Minibinder mutants against a Bacillaceae ASCH domain-containing protein

Target, an ASCH domain-containing protein from Bacillaceae: MKEALVEAFWERAKRAKGIKADNYYEAFSFGGSSADELARLVLDQEKTATCSALPLYEIEQQPLPEPGAYSIVLAENGSPLAVIETTRVSIMKMEDVPEDFALAEGEGGYEKWWADHEAFFKQELSQYGLRFDPSLKLVCERFLLVYTEGPAL

Starting binder: QEEEFTVELSPDYVIYVRKNPETGTYDVRVGNFSMTIENEEQLERFIRAVMRRYLEGESTRKYQ

Predicted starting complex, target first:
């Protein structure tokens, strides 16, 4: 775990961008197909949204993200790549997610978004023995890239 | 027989379980999460997963 590198990265981001928040909400890597590929989409500002399964927050008692919260996007190897700021949070059923949100996730069209997220949510829910259903409530976040330091992944 | 029990992981982290006598299914609640689980095998898998992740300090990956 590169905890110290992440904390140093956060401190540099706060100084460079004048961030007033004391702490970030979460440091995370993307799941599904490839953490590094999805992180690159964030760095290129092609991915400006993400979503997650609400039941997993509830089962694990993790507080939901809120607008104004900062998070740190990690590479697959745990290296910090970017600070993002959540600008909007909506709870909606997966079947109700509009196409413009799916496109903002940066992975192609709505059909590909659906297939990728169905596979991802099935895998994560299955760790609790739970089934996927299109009525799955999602935590849908829009975000802005705030800080990055390096050349491409 | 009414089958209602809890699994307490900590004072603020409790799994509530009640068997529905009409359907043989299980109503489960953890905080704000609730659902009906179809059978005992799936219930045991759910409980075991929650307990293991809590004891090991693991969480699911949430973001794509």
């Amino acid at each position: 775990m590169k905890e110290a590198l992440v904390e140093a990265f956060w401190e540099r981001a706060k100084r460079a961008k004048g961030i007033k928040a004391d702490n970030y909400y979460e440091a995370f890597s993307f799941g599904g197909s490839s953490a590094d590929e999805l992180a690159r989409l964030v760095l290129d500002q092609e991915k400006t949204a993400t979503c997650s399964a609400l039941p997993l927050y509830e089962i694990e008692q993790q507080p939901l993200p809120e607008p104004g919260a900062y998070s740190i996007v990690l590479a697959e190897n745990g290296s910090p790549l970017a600070v993002i700021e959540t600008t909007r949070v909506s709870i909606m059923k997966m079947e109700d997610v509009p196409e413009d949100f799916a496109l903002a996730e940066g992975e192609g069209g709505y059909e590909k978004w659906w297939a990728d997220h169905e596979a991802f949510f099935k895998q994560e829910l299955s760790q609790y023995g739970l089934r996927f259903d299109p009525s799955l409530k999602l935590v849908c976040e829009r975000f802005l890239l705030v800080y990055t330091e390096g050349p491409a992944l | 027989q009414e089958e209602e029990f809890t699994v307490e992981l900590s004072p603020d982290y409790v799994i509530y379980v009640r068997k529905n006598p009409e359907t043989g299914t299980y109503d489960v609640r953890v905080g704000n999460f609730s659902m009906t689980i179809e059978n005992e095998e799936q219930l045991e898998r759910f409980i075991r997963a929650v307990m293991r992740r809590y004891l090991e300090g693991e969480s699911t990956r949430k973001y794509q």

All structures and binding effects here were computed rather than measured, and may be mistaken.

Mutant 1. In terms of predicted binding, Q64I was a step backward from the incumbent, the best design so far, which at this point was the starting binder. Isoleucine at the binder's C-terminus kept the backbone hydrogen bonds to target K47 and T50 and the packing on H117 and F120, and added contacts with G32 and C51. However, binder R61 lost target F120 and E124, and binder T60 stopped packing on E60, so the branched side chain may have unsettled the tail. Q64 stayed.

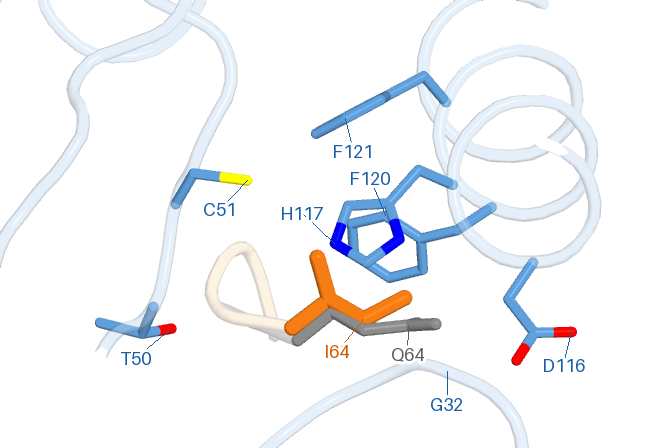
Q64I near target T50, C51, H117 and F120, with the old side chain gray, the new one orange and target residues blue. The close-ups each come from a single predicted structure, whose polar contacts are dashed; the text follows the consensus of the predictions, so the two can differ.

Mutant 2. The S59R/K62P variant was predicted to bind far less avidly than the incumbent. Position 59 only grazed target E60 with either residue. Binder K62 had lain against target L56 and Y57, with a salt bridge to E60 and a hydrogen bond to Q62; proline gave these up and rested on F120 and E124. Losing the lysine and stiffening the tail seemed the likelier cause, though the replacements were not separated. Neither was kept.

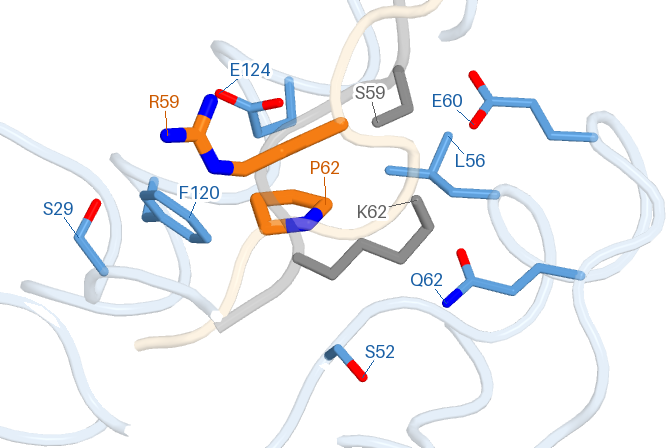
S59R/K62P with target L56, E60, Q62, F120 and E124.

Mutant 3. Once Y13R was introduced, the design became a weaker binder in the prediction. The tyrosine, on the binder's second strand, had hydrogen-bonded to the backbone of target I59 and packed on Q61. Arginine touched E60 and Q61 and hydrogen-bonded to Q61, but lost the bond to I59. A rigid ring probably presented its donor to that backbone better than a flexible chain could, and Y13 was retained.

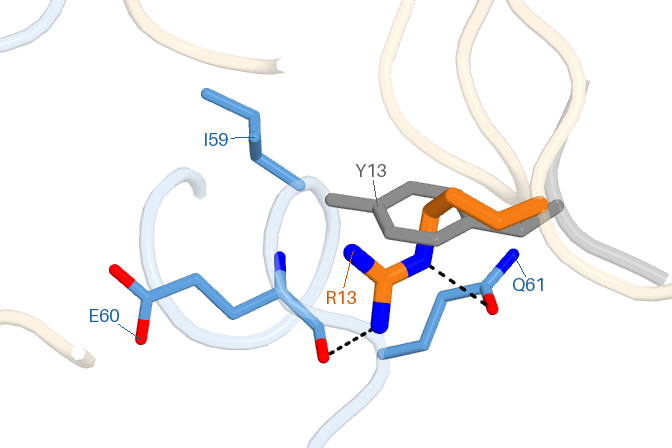
Y13R beside target I59, E60 and Q61.

Mutant 4. For this binder, S59R/Y63R was predicted to help binding. Binder Y63 had hydrogen-bonded to target E26 and Y57 and packed on F28, F30 and T50. Arginine kept F28, T50 and the backbone bond to G31, and added packing on Y25, a hydrogen bond to S71 and salt bridges to E26 and E141. A long cation plausibly suited a site combining aromatic rings with acids. Binder R59 also reached target Q62, and binder R61 moved to S29 and E76, so the credit could not be divided. The double mutant became the incumbent.

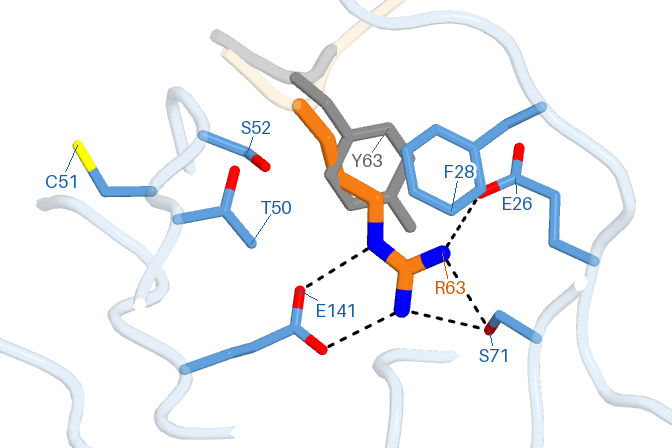
Y63R among target E26, F28, T50, S71 and E141.

Mutant 5. K62A/Q64Y, compared with the incumbent, was predicted to reduce affinity. Alanine lost the lysine's contacts with target S52, L56, Y57, E60 and Q62, making just a backbone hydrogen bond to E124. Tyrosine preserved the contacts of binder Q64 and added target D116. As in mutant 2, removing K62 was the natural suspect, but again it had not changed alone. Both replacements were dropped.

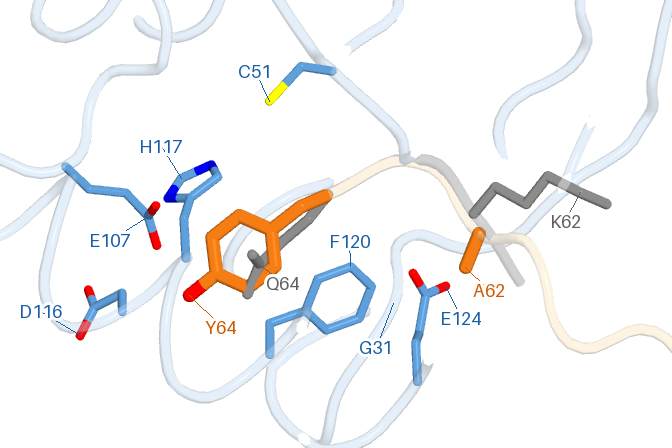
K62A/Q64Y with target D116, H117, F120 and E124.

Mutant 6. In terms of computed binding, Q42R/V50S was neither a gain nor a loss. Both positions lay on the binder's helix. Q42 had made no lasting contact, whereas arginine hydrogen-bonded to the backbone of target G129 but sat near the like-charged R131. Serine gave up the valine's packing on target Y128, while binder E38 gained a salt bridge to R131. These effects may have cancelled, and the incumbent stood.

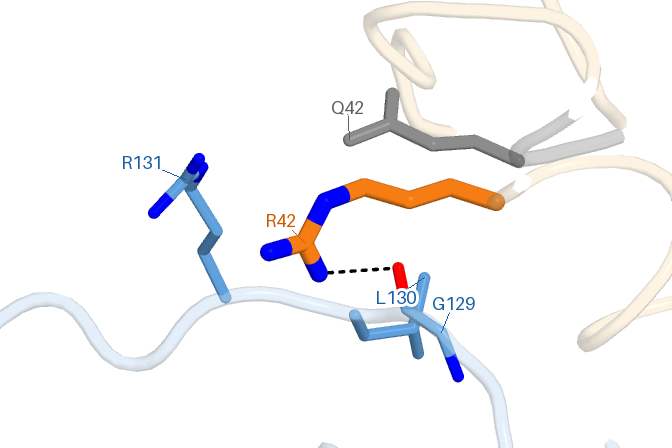
Q42R next to target G129, L130 and R131.

Mutant 7. The Q42Y variant was expected to bind less avidly than the incumbent. The ring reached target G129, which the glutamine had not, and binder E38 again paired with target R131. Farther away, binder T60 lost its packing on target E60 and binder R61 its hydrogen bond to S29. This mixed exchange did not clearly explain the decline. Q42 was kept.

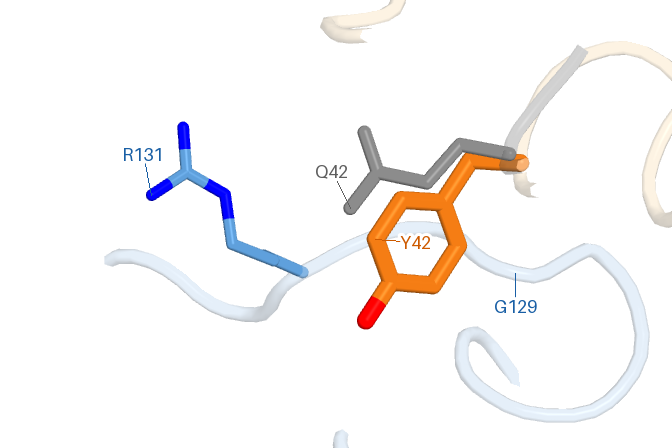
Q42Y near target G129 and R131.

Mutant 8. With M35A introduced, the design became a tighter binder in the prediction. Methionine, on the binder's fourth strand, had packed on target L130, which alanine hardly reached. Instead, binder I37 took up L130, binder Q42 met G129, and binder E38 formed the salt bridge to R131, at the cost of some contacts elsewhere. Removing bulk may have let this edge settle against the target loop, although the same salt bridge had appeared without a net benefit in mutants 6 and 7. M35A joined S59R/Y63R in the incumbent.

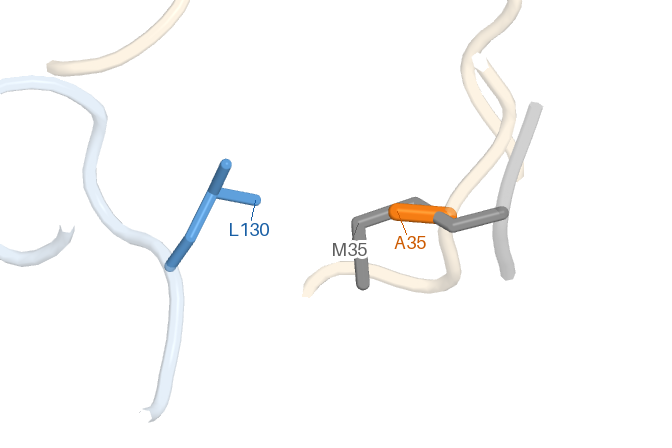
M35A opposite target L130.

Mutant 9. For this binder, R63D was predicted to hinder binding. Aspartate hydrogen-bonded to target T50 and touched C51, but lost the salt bridges to E26 and E141, the bonds to G31 and S71, and the packing on Y25, F28 and F30. A short, negative side chain was presumably unable either to span the aromatic surface or to pair with the acids. R63 stayed.

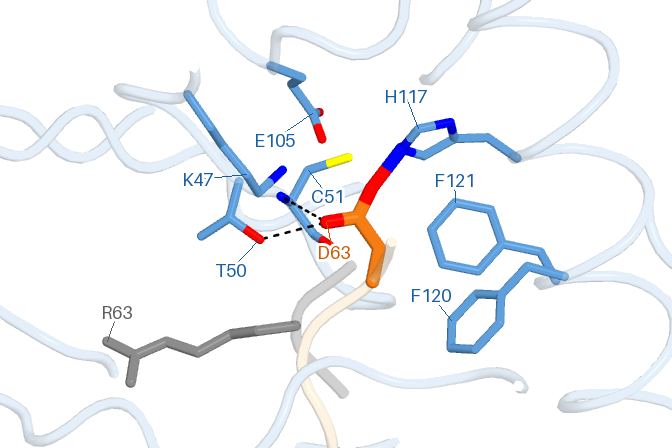
R63D with target K47, T50, C51, H117 and F120.

Mutant 10. R59K/Q64R was predicted to lower affinity relative to the incumbent. Lysine left target Q61 and Q62 for a salt bridge with E26. The terminal arginine kept the glutamine's contacts and added packing on target L38 and salt bridges to E107 and D116. Between them, binder T60, R61 and K62 lost contacts with target E60, E76 and L56, respectively. The new charge pairs may have pulled the tail out of place, and neither replacement was adopted.

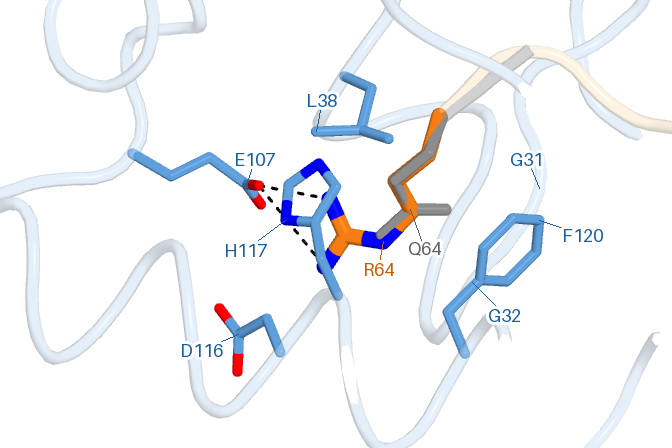
Q64R among target L38, E107, D116, H117 and F120.

Mutant 11. In terms of modelled binding, F33M/A49G was a step back from the incumbent. Methionine, on the binder's fourth strand, touched the same target residues as phenylalanine: P55, E58, I59 and L130. Glycine removed the methyl group that had rested on target Y128. A more flexible side chain at 33, or a thinner and less stable helix at 49, could have been responsible. Both original residues remained.

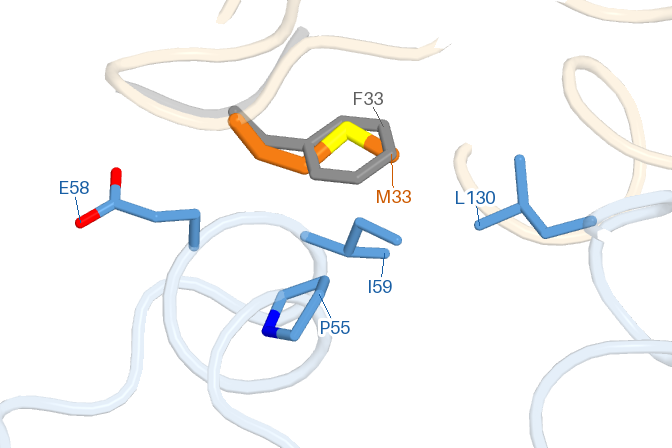
F33M against target P55, E58, I59 and L130.

Mutant 12. The R61P variant was predicted to bind about as well as the incumbent. Proline gave up the arginine's packing on target S29 and its salt bridge to E76, and only brushed the surface, while binder T60 picked up target L56 and E124. The arginine had already switched partners between designs, which suggested that its contacts contributed little. With no gain, R61 was left in place.

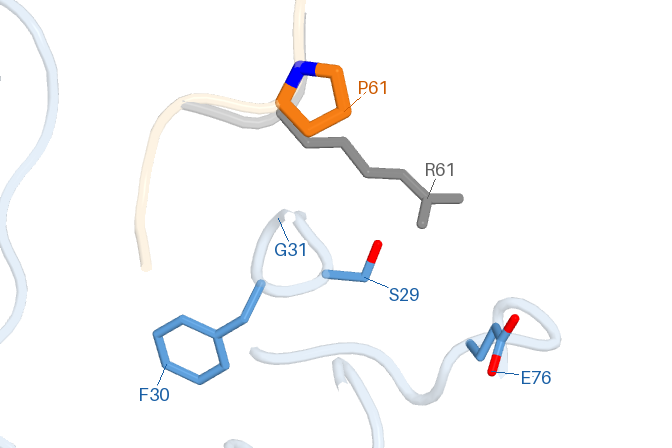
R61P near target S29, F30, G31 and E76.

Mutant 13. Once R63S was introduced, predicted binding weakened. Serine lay at a different spot, hydrogen-bonding to target C51 and H117 and packing on F120 and F121, while all the arginine's contacts vanished. Since a neutral residue also lost ground, the result with aspartate probably reflected more than charge repulsion: the site appeared to need the reach and positive charge of R63, which was retained.

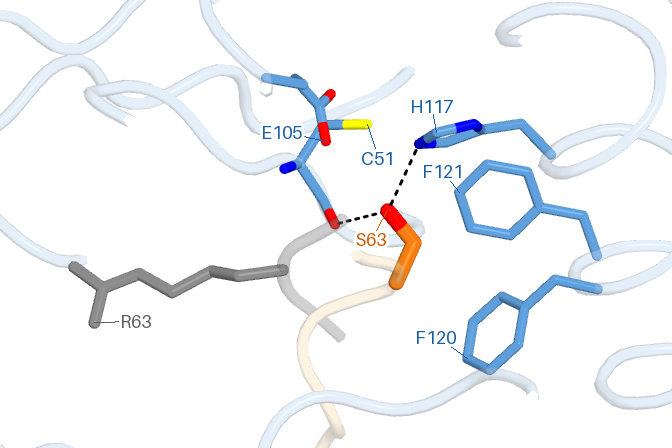
R63S with target C51, H117, F120 and F121, the old binder laid onto the new pose.

Mutant 14. For this binder, R45K was binding-neutral in the prediction. Lysine, on the binder's helix, still packed on target G129 but lacked the arginine's hydrogen bond to the S126 backbone. That bond was evidently worth little, perhaps because water could replace it. The incumbent was unchanged.

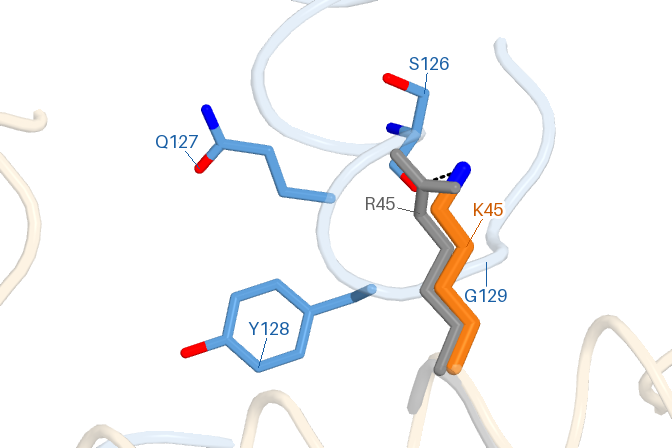
R45K beside target S126, Q127, Y128 and G129.

Mutant 15. F33V, compared with the incumbent, was predicted to reduce affinity sharply. Valine still touched target P55, E58 and I59 but no longer reached L130. Binder F46 also lost target I59, and the tail lost its salt bridge to E76. The large ring seemed necessary to fill the hydrophobic patch between I59 and L130, and perhaps to support F46. F33 stayed.

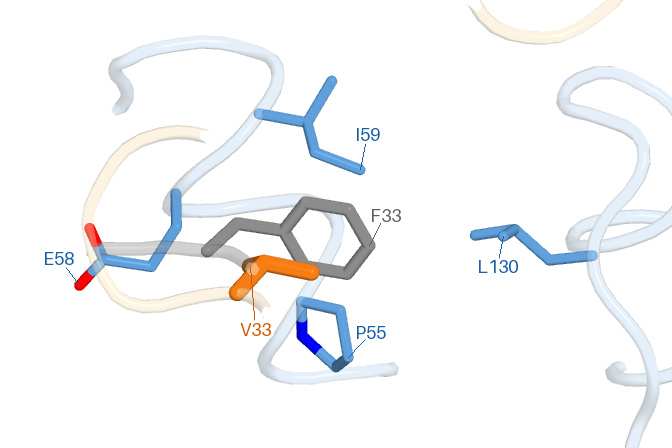
F33V facing target P55, E58, I59 and L130.

Mutant 16. In terms of predicted binding, Q64W was neither better nor worse than the incumbent. Tryptophan kept the glutamine's contacts, spread over target G31, S34, L38 and D116, and hydrogen-bonded to E107. The contacts did not explain why this larger footprint brought no gain. Every residue tried here kept the backbone bonds to target K47 and T50, which may have mattered more than added side-chain surface. Q64 remained.

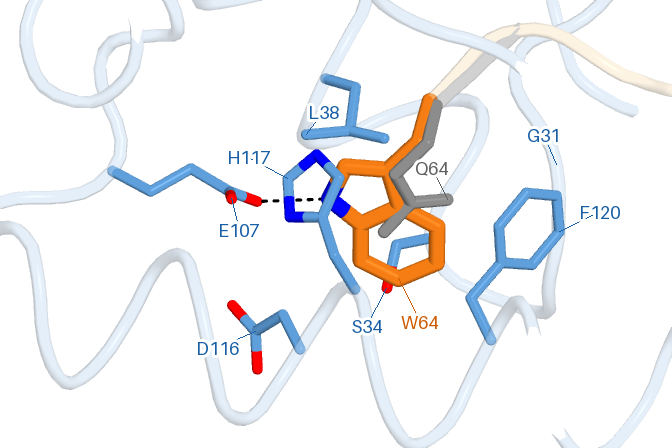
Q64W among target S34, L38, E107, D116, H117 and F120.

Mutant 17. The R59H variant was expected to bind about as avidly as the incumbent. Histidine kept the packing on target Q62 and exchanged a hydrogen bond to the Q61 backbone for one to E60. Arginine thus seemed dispensable here, which pointed to Y63R as the likelier source of the gain in mutant 4. The replacement was not carried forward.

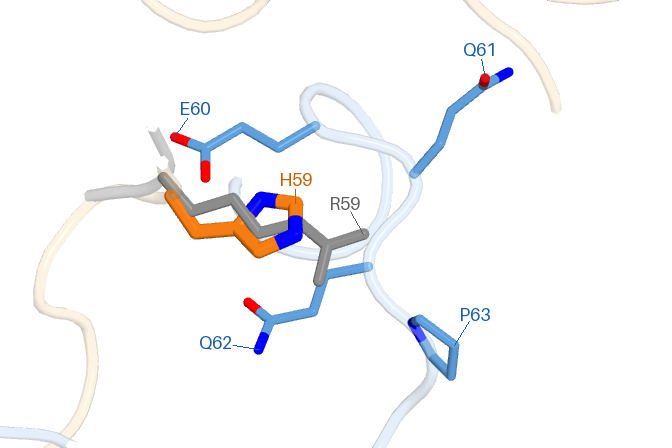
R59H with target E60, Q61, Q62 and P63.

The best design overall was M35A/S59R/Y63R, which had a confidently modelled interface and was predicted to bind far better than the starting binder.

Final binder: QEEEFTVELSPDYVIYVRKNPETGTYDVRVGNFSATIENEEQLERFIRAVMRRYLEGERTRKRQ

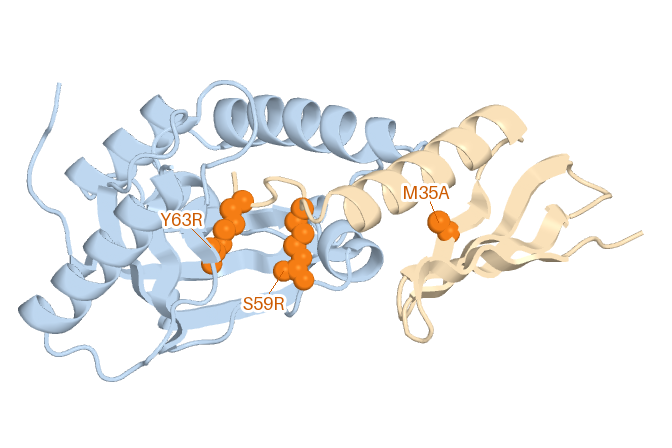
The whole final complex, with the target pale blue, the binder pale orange and side chains that differ from the start as orange spheres.

The predictions favored a binder that held this target with both an extended tail and a hydrophobic face. In the tail, position 63 did best with arginine, long enough to lie on target Y25, F28 and F30 and pair with E26 and E141. Lysine at 62 appeared to suit target L56, Y57 and E60, although it was only replaced in double mutants. Position 64 bonded to target K47, T50 and C51 through its backbone, and no side chain tried there beat glutamine.

On the folded body, the predictions favored a large aromatic at 33, covering target I59 and L130 together with binder F46, and tyrosine at 13 to hydrogen-bond to the target I59 backbone. They preferred a small residue at 35, with binder I37 taking over the contact with target L130. Lysine at 45, histidine at 59 and proline at 61 were each tolerated.

The changes to avoid, by these predictions, were shrinking F33, shortening or reversing the charge of R63, and probably removing K62, along with arginine at 13, tyrosine at 42 and isoleucine at 64. Extra contacts or salt bridges alone did not reliably improve predicted binding, especially when neighboring tail residues lost their own.